# Design review: a helical minibinder on a RelE/ParE-family toxin

A tryptophan in a strand is the most distinctive residue of this site. It is broad and aromatic, with basic side chains, a leucine and a pair of glutamates nearby. The target is a type II toxin-antitoxin system toxin of the RelE/ParE family, and the sequence shown may be one domain of it. Everything said here about structure and binding comes from computed models; nothing has been measured.

Target sequence: MAKDPQVPRPTRKSEYTIVFASEGARKGWQDLAATIRGPLADTWDFLIRTPTERTPTNYPLKGEELGIITRAGTRHVRWQHKPTARGDARIWFYVAGQTVFLEQVHTRHPNQTK

Starting binder sequence: QKFTDSDYSFLNKLISKAKSDGRTKLIKLRNGESVSNSTIVAAAAPALAKESDDSMERFDRILKKLQ

In silico complex, binder last:
């Protein structure tokens, strides 16, 4: 047991869980956490609360191939989220049940360009 | 295979751009090879996410040829 354990964050029943659906998503998220920490924290809050709310920065992709991802024989809507309105970061995700699956996380600014 | 030479060139350019970002495995699409649309989308996604709506629409149209 840690010497001063953290109080666990309580969650509402209506909140979503966020998981990585690929290693690329995990690495991209890590890069964004290092470069756009504030906007990524806002992104987290948005995704756990209203991941399928359509906004100028959160919307389903169009097209039968781009707008749909098939996983384990089930078709899902592919969504794009822009953590910053003017930045180049993009998150592709889908929702199944109460879970947000991060499929791809794209960044303009790799860690080694600091 | 239903892709034209222009289709292969377009797709392979996107995949090459995506690889240069260091996020995806390199693949090269060749006539006569069977590759799933989901694999192509995954390979091209980092570059495609930065493309114009017209390029995304073209990408989607090309992949529909395999359906």
């Amino acid at each position: 047991m840690a010497k001063d354990p953290q109080v666990p964050r309580p969650t509402r029943k209506s909140e979503y869980t966020i998981v990585f659906a690929s290693e690329g998503a995990r690495k991209g998220w890590q890069d964004l956490a290092a470069t756009i920490r504030g906007p990524l924290a806002d992104t987290w809050d948005f995704l756990i609360r209203t991941p399928t709310e359509r906004t100028p920065t959160n919307y389903p992709l169009k097209g039968e191939e781009l707008g749909i991802i098939t996983r384990a024989g089930t078709r899902h809507v592919r969504w794009q989220h822009k953590p910053t309105a003017r930045g180049d970061a993009r998150i592709w995700f889908y929702v199944a049940g109460q879970t947000v699956f991060l499929e791809q996380v794209h960044t303009r600014h790799p860690n080694q360009t600091k | 295979q239903k892709f034209t030479d222009s289709d292969y060139s377009f797709l392979n350019k996107l995949i090459s751009k995506a690889k240069s970002d260091g996020r995806t495995k390199l693949i090269k699409l060749r006539n006569g090879e069977s590759v799933s649309n989901s694999t192509i989308v995954a390979a091209a996604a980092p570059a495609l996410a930065k493309e114009s709506d017209d390029s995304m629409e073209r990408f989607d149209r090309i992949l529909k040829k395999l359906q």

The tryptophan is target Trp92. In the starting model, binder helix 3 lies against it through Ala45, Leu48 and Ala49, while Pro46 and Ala49 meet target His106. Helix 4 covers the neighbouring loop: Met56 and Phe59 rest on target Leu66, and Asp60 hydrogen-bonds to the backbone of target Glu64, Glu65 and Leu66. Asn37 and Gln67 each hydrogen-bond to target Glu65, and Arg23 forms a salt bridge with target Asp31.

Each variant below is compared with the parent, meaning the best design so far.

## 1. Lys64 to Phe

If Lys64 to Phe is introduced into the binder, predicted binding to the target weakens, and the parent is kept. Lys64 sits on helix 4, in light contact with target Glu64 and Glu65. With Phe there, the model no longer settles on a reliable placement, so there are no new contacts to read. A likely reason is charge: phenylalanine offers nothing to offset two acids.

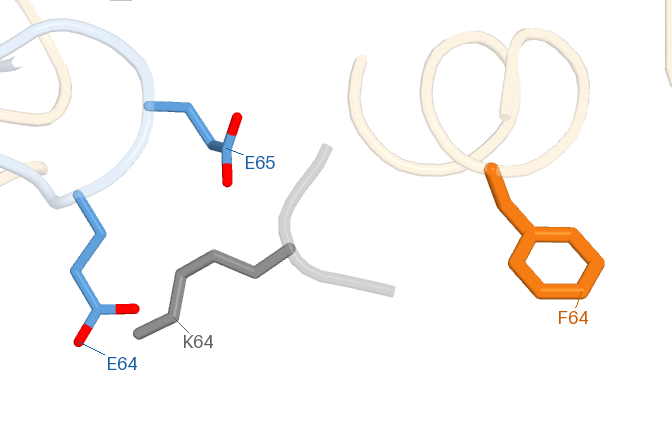
Lys64 to Phe, laid onto the earlier design's pose, with the old side chain gray, the new one orange, and target Glu64 and Glu65 blue. Each close-up shows one of several predicted models, with close polar atoms joined by dashes; a bond that most other predictions lack is treated as absent in the text.

## 2. Ala42 to Thr

Variant Ala42 to Thr: predicted target affinity versus the parent, higher. It becomes the new parent. Residue 42 is on helix 3, and both alanine and threonine only graze target Gln104. Elsewhere, the salt bridge between binder Arg23 and target Asp31 disappears. The listed contacts therefore don't explain the gain, though a small polar side chain is at least compatible with a glutamine neighbour.

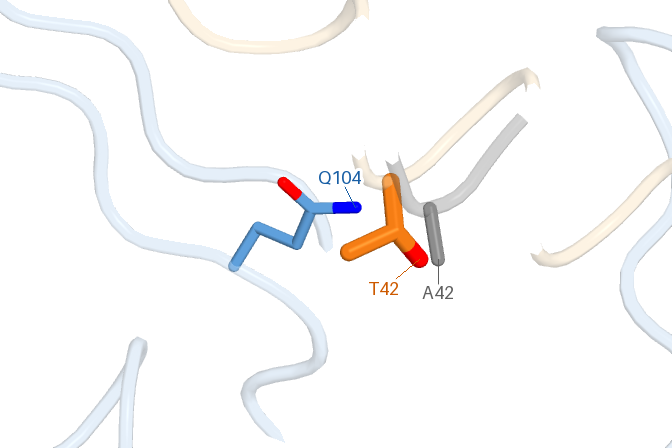
Ala42 to Thr beside target Gln104.

## 3. Lys64 to Glu

In the modelling, Lys64 to Glu appears to compromise binding, so the parent stays. In this parent, Lys64 rests against target Glu64 and Glu65 and forms a salt bridge with Glu64. The glutamate variant has no dependable pose. The probable cause is repulsion, since the mutation puts a negative charge where the target already presents two.

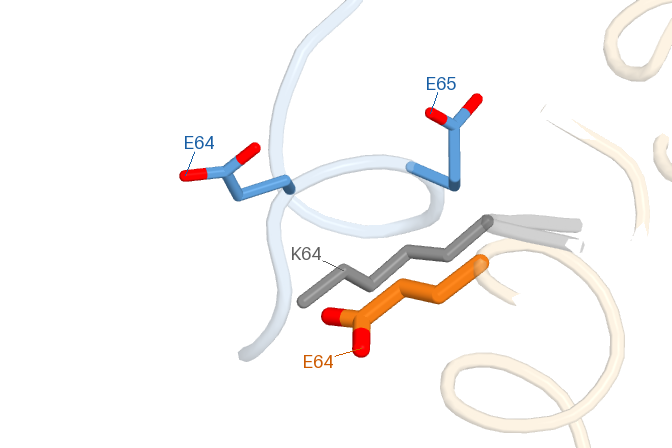
Lys64 to Glu beside target Glu64 and Glu65.

## 4. Lys50 to Phe, Glu57 to Asp, Arg58 to Ala

If Lys50 to Phe, Glu57 to Asp and Arg58 to Ala are introduced together, predicted binding to the target improves, and this variant becomes the parent. On helix 3, Lys50 touches target Asp88 and Arg108 and hydrogen-bonds to the backbone of Thr107. Phe50 gives up that bond but lies against Asp88, Arg90, His106, Thr107 and Arg108. On helix 4, Asp57 just reaches target Lys62, and residue 58 has no steady contact before or after. Ala49 loses His106, and Asp60 loses its packing on Leu66. The larger aromatic surface at position 50 may help, but the three mutations are not separated here.

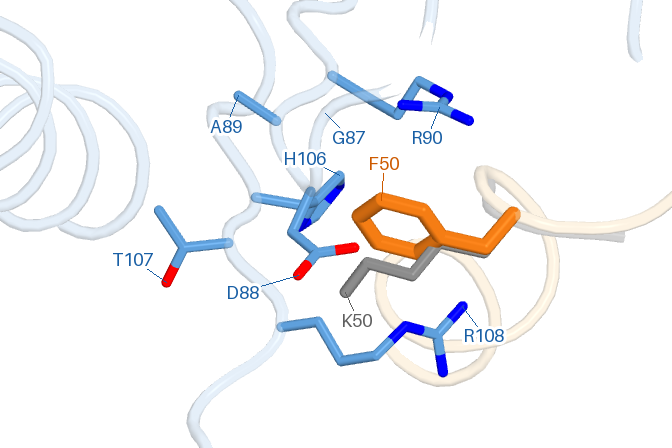
Lys50 to Phe among target Gly87, Asp88, Ala89, Arg90, His106, Thr107 and Arg108.

## 5. Val41 to Ile

Variant Val41 to Ile: predicted target affinity versus the parent, higher. It is carried forward. Val41, on helix 3, leans on target Trp92. Ile41 keeps only light contact with Trp92 but also brushes Glu65, Leu66 and Arg78. The slightly larger hydrophobic side chain spreads over more neighbours, which may account for the gain, although none of these contacts is strong.

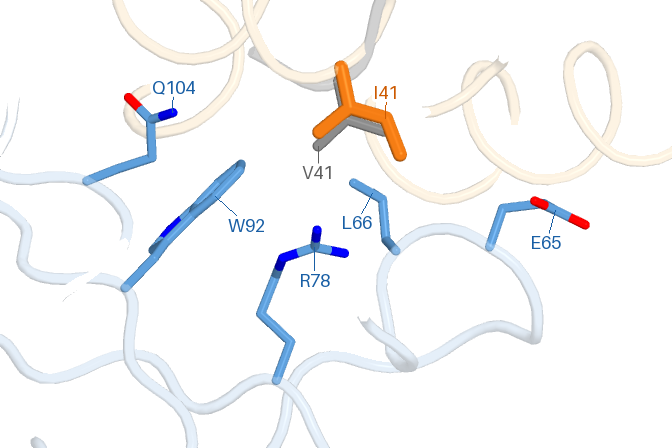
Val41 to Ile near target Glu65, Leu66, Arg78, Trp92 and Gln104.

## 6. Asp60 to Glu

In the modelling, Asp60 to Glu appears to weaken binding, and the parent is retained. Asp60 sits on helix 4 against target Gly63 and Glu65, hydrogen-bonding to the backbone of Glu64, Glu65 and Leu66. Glu60 keeps all of those bonds and adds contact with the Glu64 side of the loop, while Ala49 regains His106. What counts against it is probably the longer acidic side chain, whose charge now lies close to that of target Glu65.

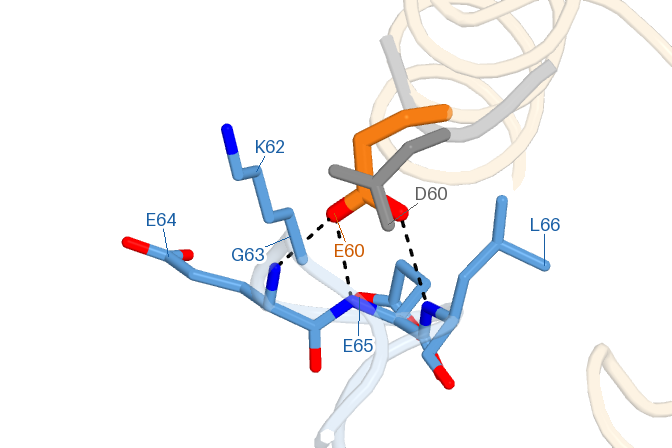
Asp60 to Glu at the loop of target Lys62, Gly63, Glu64, Glu65 and Leu66.

## 7. Ile41 to Glu

If Ile41 to Glu is introduced into the binder, predicted binding to the target weakens by a large margin, and the parent stays. Ile41 lightly touches target Glu65, Leu66, Arg78 and Trp92. The variant yields no trustworthy pose. The likely problem is a charged side chain replacing a hydrophobic one beside Leu66 and Trp92; having Arg78 nearby evidently does not rescue it.

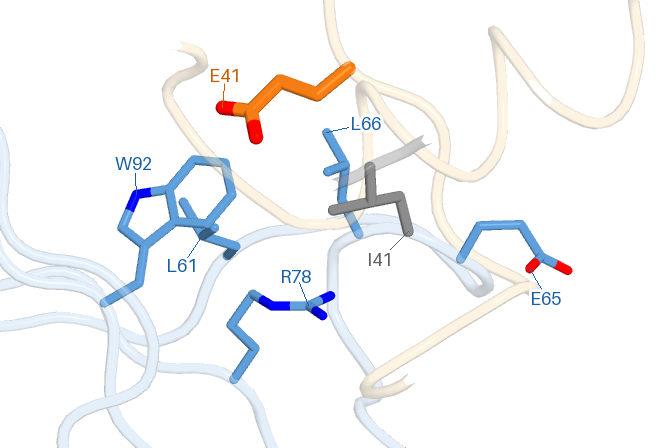
Ile41 to Glu, laid onto the earlier design's pose, with target Leu61, Glu65, Leu66, Arg78 and Trp92.

## 8. Thr42 to Arg, Met56 to Tyr, Leu63 to Lys

Variant Thr42 to Arg, Met56 to Tyr and Leu63 to Lys: predicted target affinity versus the parent, much lower. The parent is unchanged. Before the change, Thr42 grazes target Gln104, Met56 sits on target Leu66, and Leu63 lies against target Glu65. Afterwards the model cannot place the binder with confidence. Larger or more polar groups arrive at three positions at once, so the blame cannot be assigned to any one of them.

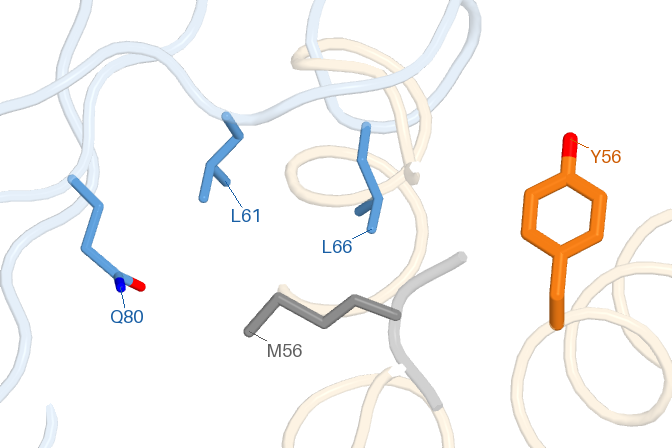
Met56 to Tyr, laid onto the earlier design's pose, with target Leu61, Leu66 and Gln80.

## 9. Ser20 to Phe, Ile41 to Leu, Ala47 to Tyr

In the modelling, Ser20 to Phe, Ile41 to Leu and Ala47 to Tyr together appear to compromise binding severely, so the parent holds. Residue 20, on helix 2, has no steady target contact either way. Leu41 still grazes target Leu66, Arg78 and Trp92, exchanging Glu65 for Gln104. Tyr47, previously a non-contacting alanine, now lies on target Pro110. Meanwhile Asn37 loses its hydrogen bond to Glu65, Leu48 leaves Leu66, and Phe50 leaves Ala89. The new tyrosine contact evidently does not make up for these losses, but which mutation causes them is unresolved.

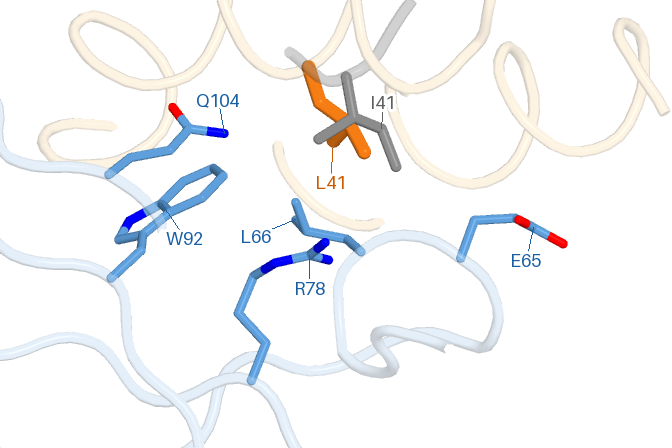
Ile41 to Leu near target Glu65, Leu66, Arg78, Trp92 and Gln104.

## 10. Phe50 to Gly

If Phe50 to Gly is introduced into the binder, predicted binding to the target weakens, and the parent is kept. Phe50 lies against target Asp88, Ala89, Arg90, His106, Thr107 and Arg108. Gly50 only skims Asp88, Arg90 and Arg108, and the whole pose shifts. Ile41 then sits more firmly on Trp92 and Leu63 reaches Leu66, but Leu48 loses Leu66, and Ala49 loses both Trp92 and its backbone hydrogen bond to Arg90. The simplest reading is that removing the aromatic side chain removes much of this end's contact surface.

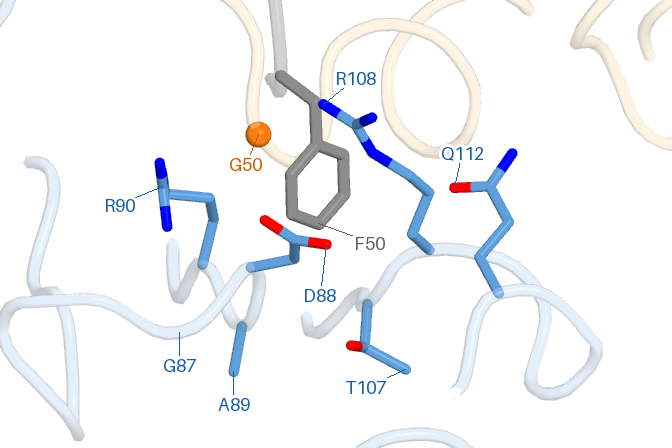
Phe50 to Gly among target Gly87, Asp88, Ala89, Arg90, Thr107, Arg108 and Gln112.

## 11. Leu48 to Ile, Leu63 to Gly, Lys64 to Phe

Variant Leu48 to Ile, Leu63 to Gly and Lys64 to Phe: predicted target affinity versus the parent, much lower. The parent remains. Leu48 spans target Leu66 and Trp92, Leu63 covers Glu65, and Lys64 lies on Glu64 and Glu65. None of these contacts can be read in the variant, whose placement is unreliable. Lys64 to Phe also looked unfavorable alone in an earlier parent, so it may contribute, but the shares of the other two are unknown.

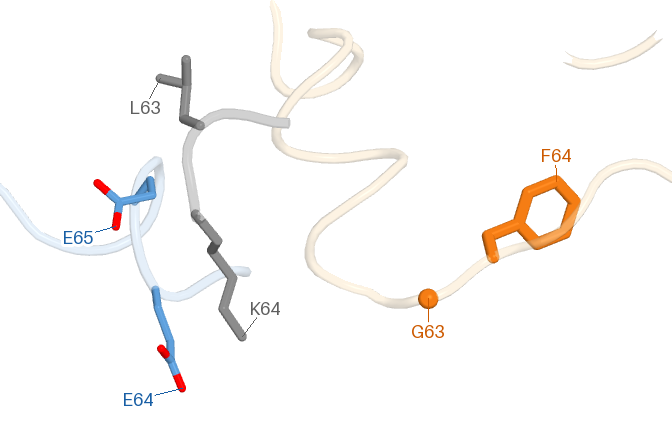
Lys64 to Phe and Leu63 to Gly, laid onto the earlier design's pose, with target Glu64 and Glu65.

## 12. Lys64 to His

In the modelling, Lys64 to His appears to compromise binding strongly, and the parent is retained. Lys64 again starts out against target Glu64 and Glu65, and the histidine variant has no settled pose. Histidine is shorter than lysine and mostly uncharged at neutral pH, so it is probably a weaker partner for the two acids.

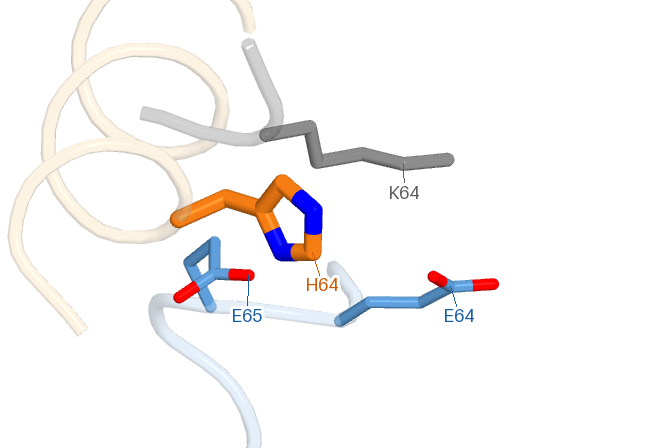
Lys64 to His, laid onto the earlier design's pose, with target Glu64 and Glu65.

## 13. Ala49 to Met

If Ala49 to Met is introduced into the binder, predicted binding to the target improves by a large margin, and the variant becomes the parent. Ala49, on helix 3, touches target Arg90 and Trp92 and makes a backbone hydrogen bond to Arg90. Met49 keeps all of this and extends to Ile91, Gln104 and His106. Ile41 also settles on Arg78, and Leu63 on Leu66. The long, hydrophobic side chain probably fills space that alanine leaves open beside Trp92.

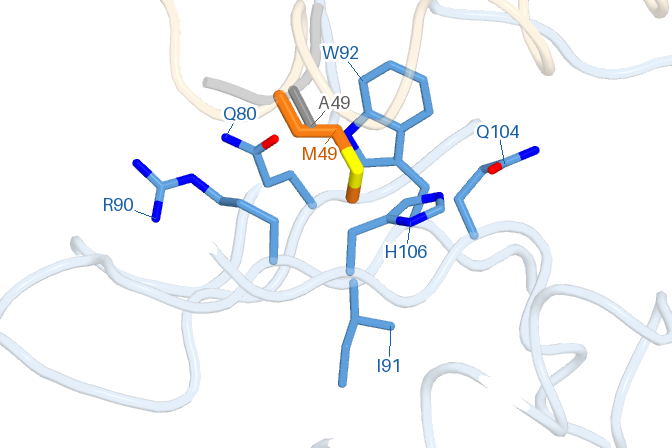
Ala49 to Met among target Gln80, Arg90, Ile91, Trp92, Gln104 and His106.

## 14. Phe50 to Pro

Variant Phe50 to Pro: predicted target affinity versus the parent, much lower. The parent stays. Of Phe50's six target neighbours, Pro50 keeps only Arg108, with a backbone hydrogen bond to it. Binder Glu51 gains a salt bridge with the same arginine. Those polar gains do not appear to offset the lost aromatic surface.

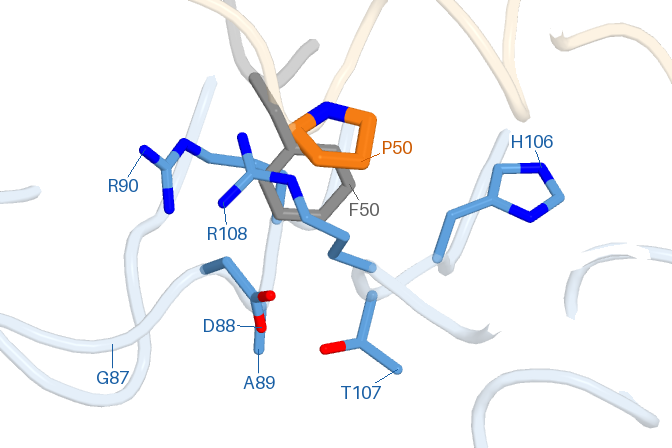
Phe50 to Pro among target Gly87, Asp88, Ala89, Arg90, His106, Thr107 and Arg108.

## 15. Met49 to Gly

In the modelling, Met49 to Gly appears to compromise binding severely, so the parent is unchanged. Gly49 retains a backbone hydrogen bond to target Arg90 and adds one to Gln80, but every side-chain contact of Met49 vanishes and the pose shifts. Ala45 trades Gln104 for His106, and Phe50 leaves Asp88 and Ala89, though its backbone now bonds to Tyr59. Glu51 pairs with target Lys82. Losing the hydrophobic bulk at the centre is the likeliest cause.

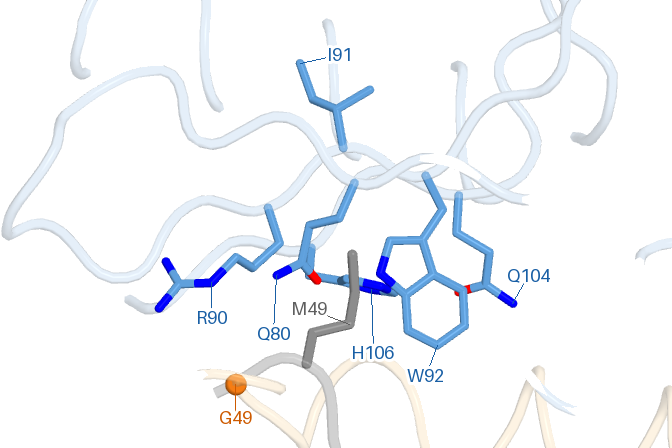
Met49 to Gly among target Gln80, Arg90, Ile91, Trp92, Gln104 and His106.

## 16. Phe50 to Lys

If Phe50 to Lys is introduced into the binder, predicted binding to the target weakens greatly, and the parent is kept. This restores the starting residue in a changed background, and the model finds no dependable pose. Lysine lacks the aromatic face and places a positive charge near target Arg90 and Arg108, a plausible reason for the loss.

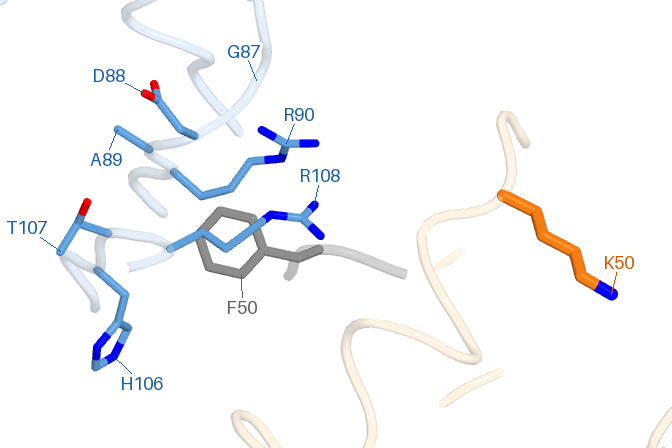
Phe50 to Lys, laid onto the earlier design's pose, with target Gly87, Asp88, Ala89, Arg90, His106, Thr107 and Arg108.

## 17. Pro46 to Val

Variant Pro46 to Val: predicted target affinity versus the parent, much lower. The parent stands. Pro46, on helix 3, rests on target His106, while the valine variant cannot be placed reliably. Both side chains are small and hydrophobic, so the contacts offer no clear explanation.

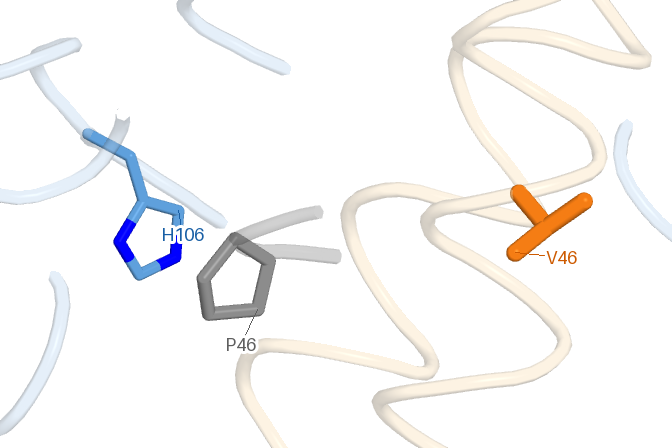
Pro46 to Val, laid onto the earlier design's pose, with target His106.

## The overall best design

The best design is the variant that introduced Met49. It also carries Ile41, Thr42, Phe50, Asp57 and Ala58, and its predicted affinity is far higher than that of the start.

Final binder sequence: QKFTDSDYSFLNKLISKAKSDGRTKLIKLRNGESVSNSTIITAAAPALMFESDDSMDAFDRILKKLQ

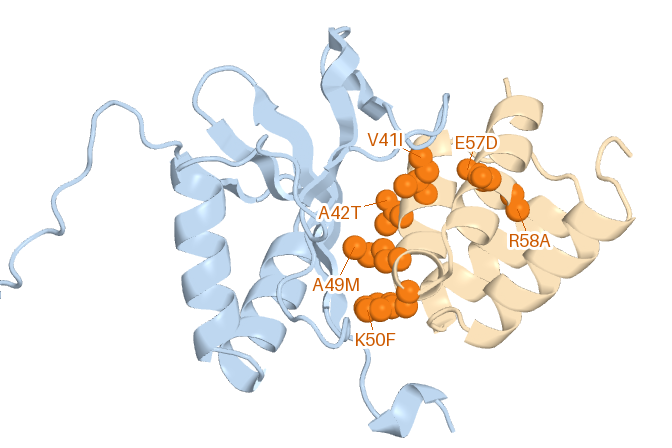
The whole final complex, target pale blue and binder pale orange, with side chains that differ from the start as orange spheres.

## What this target wants from a binder

The predictions favor a hydrophobic helix 3 across target Trp92. Position 49 carries the most weight: long, flexible Met is preferred over Ala, and Gly is strongly disfavored. Position 41 suits Ile over Val and rejects Glu; Leu was modelled only in company, so it remains open.

Position 50 favors aromatic Phe, which spans target Asp88 through Arg90 and His106 through Arg108. Gly, Pro and Lys all look worse there. Thr at 42 is favored over Ala, and Pro at 46 over Val, though the contacts explain neither preference well.

Around target Glu64 and Glu65, the need is for charge of the right sign and reach. Lys64 forms a salt bridge with Glu64 in the final model, and Phe, Glu and His are all predicted to be poorer. Asp60 is favored over Glu, because it bonds to the loop backbone without crowding Glu65.

Leu48, Met56 and Leu63 supply hydrophobic contact around target Leu66, but their replacements were modelled only in combinations, so their individual importance is unproven. The things to avoid are acids facing the glutamates, charge beside Trp92, and the loss of side-chain bulk at positions 49 and 50.